The target is a DNA ligase D 3'-phosphoesterase domain-containing protein from a Planctomycetota bacterium.

Target sequence: MDGSPRAFVVQEHQVAPGDLHYDLMIEAGEVLVTFQLDEAPRAEGVVGRRSFDHRRRYLDYEGPISQDRGEVRIWDRGQVEDLEGDPRASSYRLRFSGRRLRGEWALHEAGERVRLARESA

Starting minibinder: SAEELEELLDELEELMYMVERMFNMIEDMLERMYRRLVRSGGGNSPLIRMVRMMIERVRRLKKEFYRMLREMDMVIEREQEREMERRRRR

In silico complex, binder last:
């Protein structure tokens, strides 16, 4: 069964000076399954948390977030192919086709935390 | 009106962020307590078990709260779509 590609975006979210995180958002139907990452994605791995589902408008949005929640800029975007599982699974293997993120990666959830890292072949 | 529904969606999103921040703070505090108790006492003490149970319960409550808020968001979005269609028809 082929995996239909999903849109994804990684938004750099500058909440305040010195307060920065990265939101990975992956299309799942009418919403974006969202992970708040502590750092920009790196092959060695980054940690974060699963967040609430976001509105699809964030696939293309850059600019201020209301109520003084800072600003977002698109750090990367493109397509994701499911290799094993899906964005809601506790273990999810995916292939990024973005400008910065490419190749096979995995998201693993344990307790309150998630870890995103590139996979070795 | 469409403008009022958009404002409600923005307010609901603010609530989602506030709830997320609150639950994450609670989880972080409980995790720090858990690690400290394990480091100092270790083992299977009643207090360590209680803190572990509290962490699991807080996580479940967070998921339930997000589910409810997402349902409200979807209802509002459907109403916004109906309002937009009414404007196209005049």
């Amino acid at each position: 069964m082929d995996g239909s590609p999903r849109a994804f975006v990684v938004q750099e979210h500058q909440v305040a000076p010195g307060d920065l995180h990265y939101d990975l958002m992956i299309e799942a139907g009418e919403v974006l399954v969202t992970f708040q990452l502590d750092e920009a994605p790196r092959a060695e791995g980054v940690v974060g948390r699963r967040s609430f589902d976001h509105r699809r408008r964030y696939l293309d949005y850059e600019g201020p977030i209301s109520q003084d929640r800072g600003e977002v800029r698109i750090w990367d975007r493109g397509q994701v192919e499911d290799l094993e599982g899906d964005p809601r699974a506790s273990s999810y293997r995916l292939r990024f086709s973005g400008r910065r993120l490419r190749g096979e990666w995995a998201l693993h959830e344990a307790g309150e935390r998630v870890r995103l890292a590139r996979e070795s072949a | 009106s469409a403008e009022e529904l958009e404002e409600l969606l923005d307010e609901l999103e603010e609530l989602m962020y506030m709830v997320e921040r609150m639950f994450n703070m609670i989880e972080d505090m409980l995790e720090r307590m858990y690690r400290r108790l394990v480091r100092s006492g270790g083992g299977n003490s009643p207090l360590i078990r209680m803190v572990r149970m509290m962490i699991e319960r807080v996580r479940r409550l967070k998921k339930e709260f997000y589910r409810m808020l997402r349902e409200m968001d979807m209802v509002i979005e459907r109403e916004q779509e109906r309002e937009m269609e009414r404007r196209r028809r005049r």

All structures and outcomes described here are computed predictions, not measurements.

The first variant combines E20P and D28E in the binder's first helix. Glu20 hydrogen-bonds to the target's Ser51 and lies against Phe52, while Asp28 forms a salt bridge with the target's Arg49. Predicted binding with this pair worsens sharply, and the starting design remains the baseline. No reliable bound arrangement emerges. Proline lacks a polar side chain and disrupts helices, making it the likelier cause, though the replacements are not separated.

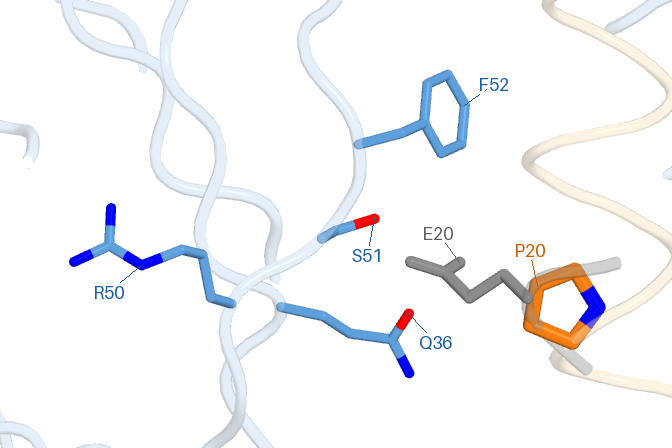
E20P near the target's Ser51 and Phe52, with the old side chain gray, the new one orange and target residues blue. The close-ups each come from a single predicted structure, whose polar contacts are dashed; some don't hold up in repeat predictions, and the text doesn't count them.

E14A shortens a first-helix glutamate that rests against the target's Arg69. The variant is expected to gain affinity, and it becomes the baseline. Ala14 touches both Gln67 and Arg69 of the target. The binder's Glu13 now also leans on Phe52 and Arg69, and its Glu20 reaches the Phe52 backbone, although Tyr17 gives up a hydrogen bond to the target's His54. A small, helix-favoring residue may let this stretch settle more snugly.

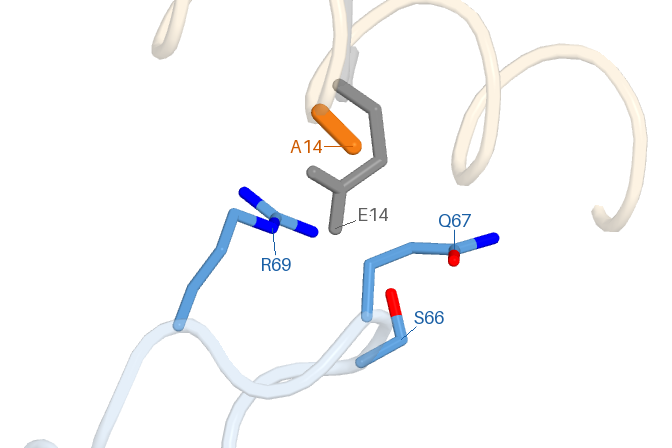
E14A beside the target's Gln67 and Arg69.

E13Y and Y17I alter adjacent turns of that helix. Glu13 forms salt bridges with the target's Arg55 and Arg69 and a hydrogen bond with Tyr58; the binder's Tyr17 touches the target's His13, Phe52 and Arg69. The pair is predicted to impair binding severely and is dropped. Tyr13 merely lies against Phe52 and Arg55, and Ile17 against Phe52 and His54. Losing the charge between two arginines is a plausible cause, but the lost ring at position 17 may also matter.

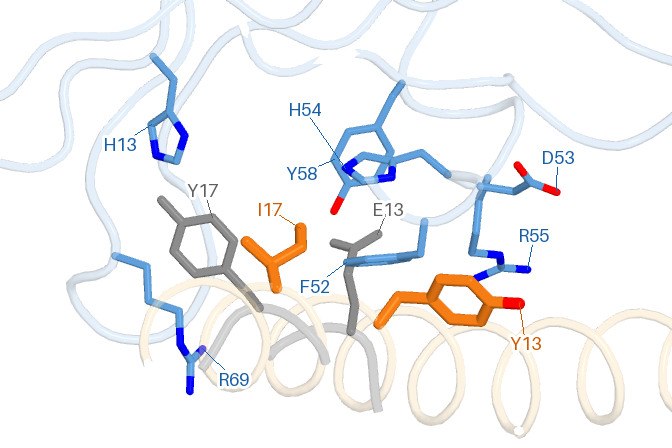
E13Y and Y17I among the target's Phe52, Arg55, Tyr58 and Arg69.

L9F and E20I replace a leucine lying against the target's Arg55 and the glutamate bonded to Ser51 and the Phe52 backbone. When they are modeled, the complex is greatly destabilized, so neither is kept. The binder finds no convincing placement. Isoleucine cannot make the glutamate's hydrogen bonds, and phenylalanine may be too bulky at position 9.

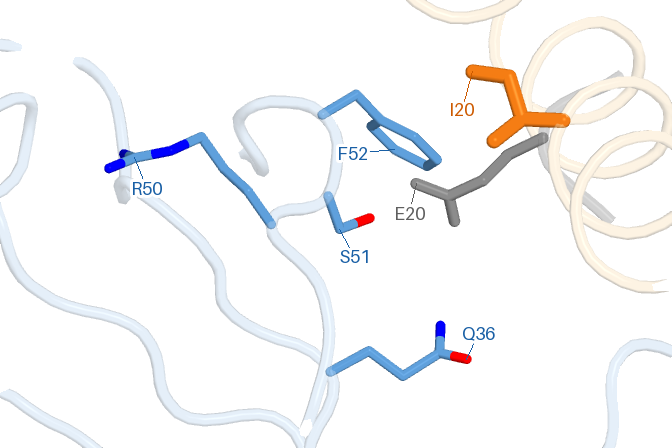
E20I near the target's Ser51 and Phe52, with the variant laid onto the earlier design's pose.

D10Y replaces a first-helix aspartate paired with the target's Arg55. The computed outcome for engagement of the target is a large loss, and the baseline stands. Tyr10 only grazes the target's Arg55, Arg57 and Arg69. This basic patch apparently prefers a compact negative charge to a neutral ring.

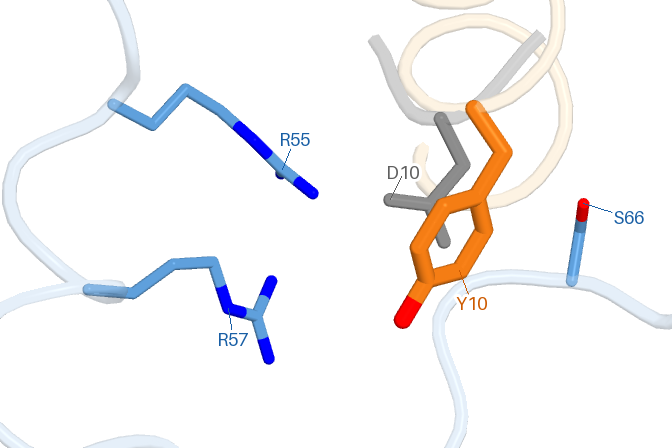
D10Y near the target's Arg55, Arg57 and Ser66.

E77W, in the second helix, replaces a glutamate resting against the target's Glu30. In the model, this variant may well bind about as tightly as the baseline, which is retained. Trp77 keeps the contact and adds a hydrogen bond to Glu30, which seems to count for little.

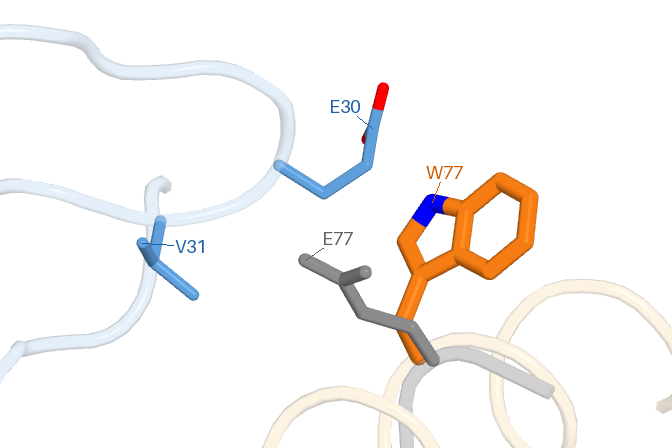
E77W beside the target's Glu30 and Val31.

E20D and R59K both preserve charge. Glu20 bonds to the target's Ser51 and Phe52, while Arg59, in the second helix, touches the target's Glu112. Predicted binding with the pair worsens, and it is set aside. Lys59 still touches Glu112, but Asp20 loses both hydrogen bonds and keeps only its contact with Phe52. This suggests that position 20 needs glutamate's reach, although the lysine could contribute.

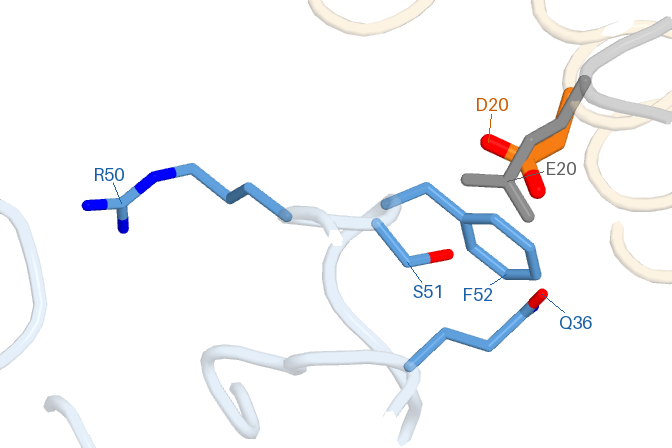
E20D near the target's Ser51 and Phe52.

E11Q neutralizes a first-helix glutamate that only brushes the target's Gln67. The variant is expected to lose affinity and is not kept. Gln11 is just as peripheral, and the binder's Tyr17 even regains its hydrogen bond to the target's His54. The contacts do not explain the loss; weaker long-range attraction to the target's arginines is one possibility.

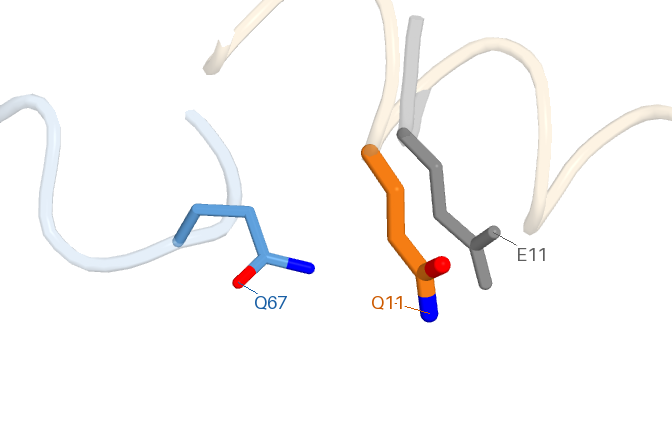
E11Q beside the target's Gln67.

E27Q and R59Y change two binder residues that touch the target's Glu112; Glu27 also forms a salt bridge with the target's Arg49. By the prediction, they probably make little difference to binding, and the baseline stays. Gln27 gives up the salt bridge but escapes the like charge of Glu112, while Tyr59 hydrogen-bonds to the backbone of the target's Gly111. Gains and losses may cancel.

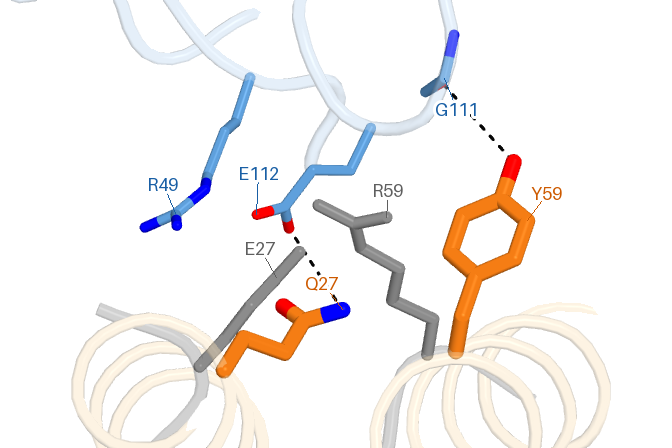
E27Q and R59Y near the target's Arg49, Gly111 and Glu112.

R59Y is next paired with L69V, both in the second helix, where Arg59 touches the target's Glu112 and Leu69 its Phe52. When this pair is modeled, the complex is essentially unaffected, and neither replacement is adopted. Tyr59 now hydrogen-bonds to the target's Glu109, while Val69 makes no lasting contact. The leucine's hold on Phe52 appears dispensable, unless the tyrosine compensates.

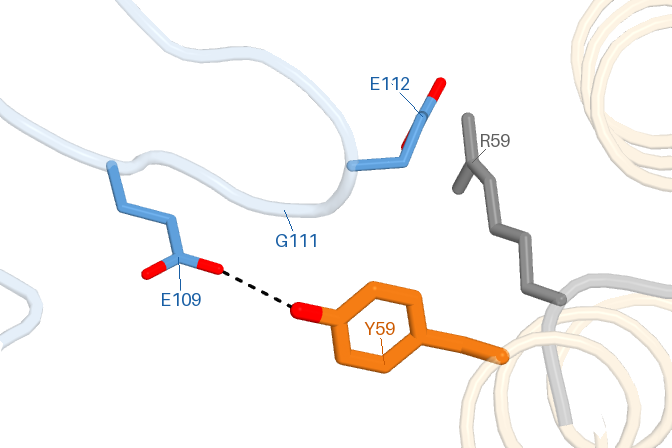
R59Y near the target's Glu109, Gly111 and Glu112.

D10S and R70E replace the aspartate paired with the target's Arg55 and a second-helix arginine close to the like charge of the target's Arg88. The computed outcome for engagement is a loss, so the baseline holds. Ser10 trades the salt bridge for a hydrogen bond to the target's Ser66. Glu70 bonds to the backbone of the target's Asp53 but sits near its negative side chain. Either could be costly, and the first agrees with D10Y.

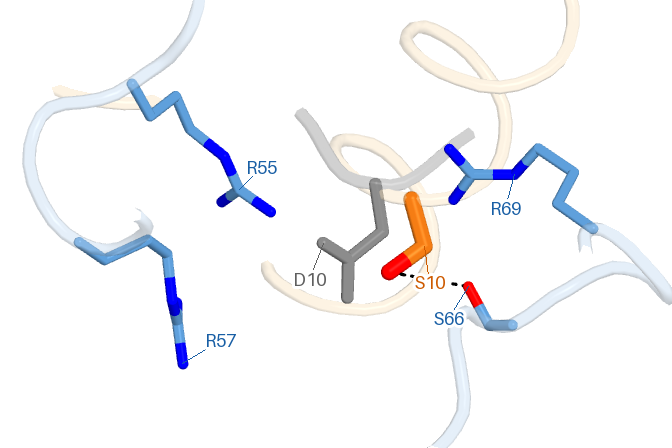
D10S among the target's Arg55, Arg57, Ser66 and Arg69.

E13R reverses the charge of the glutamate held by the target's Arg55, Arg69 and Tyr58. Taken alone, it is predicted to bind far less tightly than the baseline and is discarded. Arg13 loses both salt bridges, instead hydrogen-bonding to the target's Gln11 and lying against His54, Tyr58 and Ile65. As with tyrosine here, other contacts seem unable to substitute for an acid between two arginines.

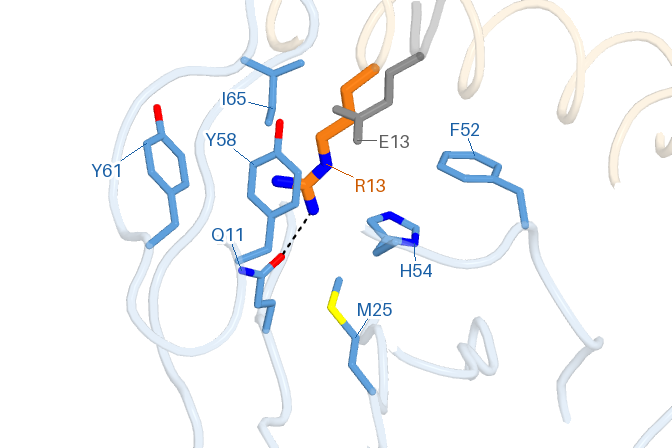
E13R among the target's Gln11, His54, Tyr58 and Ile65.

L9M and E77K replace residues that rest on the target's Arg55 and Glu30, respectively. Predicted binding with them worsens, and the baseline is unchanged. Both new side chains only skim their partners, and Lys77 forms no salt bridge despite its complementary charge. Looser packing at either site may be responsible.

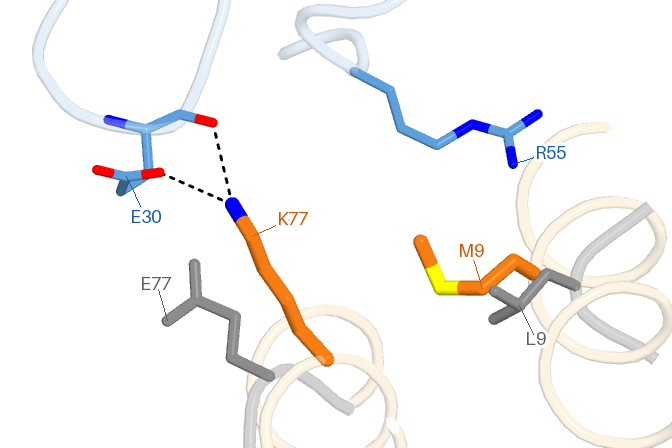
L9M and E77K near the target's Arg55 and Glu30, with the old binder laid onto the new pose.

N24W replaces a first-helix asparagine that touches and hydrogen-bonds to the target's Arg49. The variant is expected to gain affinity and becomes the baseline, retaining E14A. Trp24 gives up the hydrogen bond but lies against both Arg49 and Gln36 of the target. Broad indole rings pack well against arginine and amide side chains, and the added surface likely outweighs the lost bond.

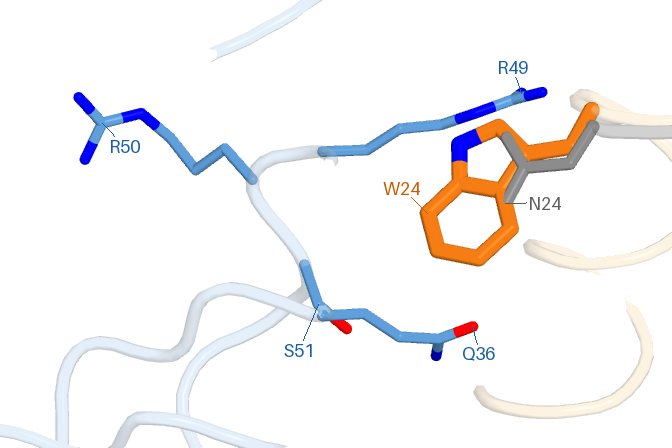
N24W beside the target's Gln36, Arg49 and Ser51.

M18R changes a first-helix methionine with no lasting target contact. The prediction is that it probably impairs binding, and it is left behind. Arg18 scarcely reaches the target's Gln67, while the binder's Leu9 slips from Arg55 and its Asp73 from Val31. A positive charge near the target's arginines may shift the helices, though the contacts offer no direct explanation.

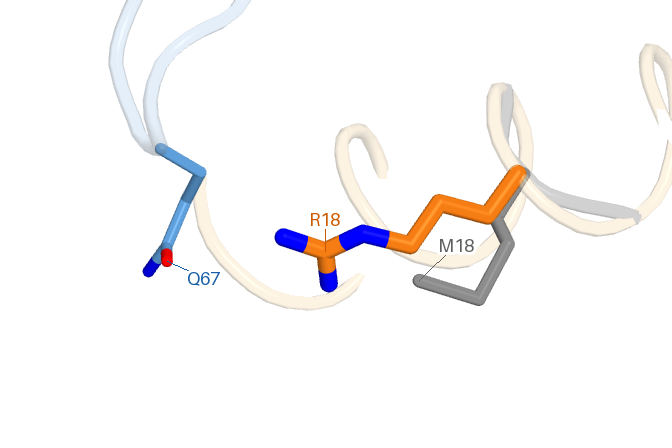
M18R beside the target's Gln67.

L69G and D73L sit a turn apart in the second helix. Leu69 touches the target's Phe52, while Asp73 lies against the target's Val31 and near the like charge of Asp53. When the pair is modeled, the complex is stabilized, and both are carried forward. Gly69 makes no lasting contact, whereas Leu73 rests on the target's Val31 and Arg55. Exchanging a repelled acid for hydrophobic packing is the likelier source of the gain, though neither replacement is tested alone.

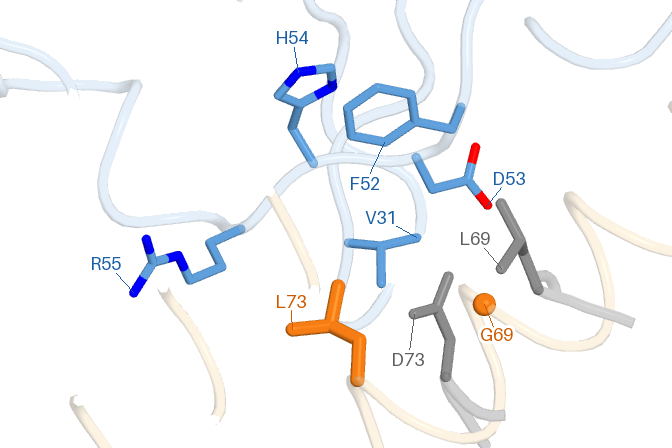
L69G and D73L near the target's Val31, Phe52, Asp53 and Arg55.

The best design overall carries E14A, N24W, L69G and D73L. It is predicted to bind far better than the start, with a confidently modeled interface.

Final sequence: SAEELEELLDELEALMYMVERMFWMIEDMLERMYRRLVRSGGGNSPLIRMVRMMIERVRRLKKEFYRMGREMLMVIEREQEREMERRRRR

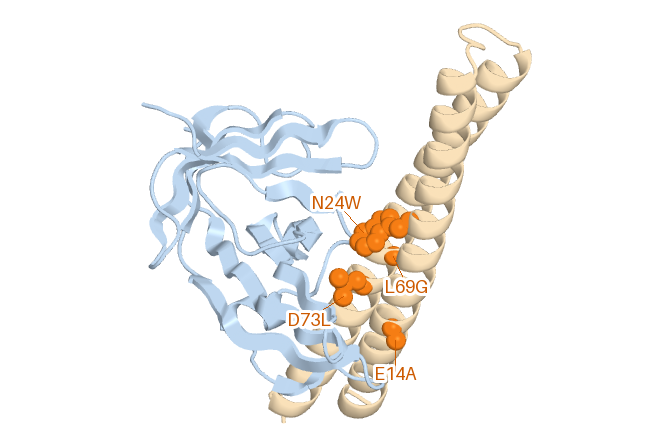
The final complex, with the target pale blue, the binder pale orange and side chains that differ from the start as orange spheres.

The predictions favor a binder whose first helix presents acids to the target's arginines: Asp10 to Arg55, and Glu13 to Arg55 and Arg69, with support from Glu6 and Asp28. Position 20 appears to need glutamate's length and polarity to hydrogen-bond with the target's Ser51–Phe52 loop, while the binder's Met16, Tyr17 and Tyr66 surround the Phe52 ring. Small alanine suits position 14, and broad tryptophan suits position 24, over the target's Arg49 and Gln36. Leucine appears well placed at position 9 against Arg55 and, in combination with Gly69, at position 73 against Val31. Binder positions 27, 59 and 69 seem more tolerant, and position 77 accepts tryptophan. The models argue against removing the acids at positions 10, 11, 13 and 20, adding arginine at 13 or 18, introducing proline mid-helix, or placing an acid beside the target's Asp53.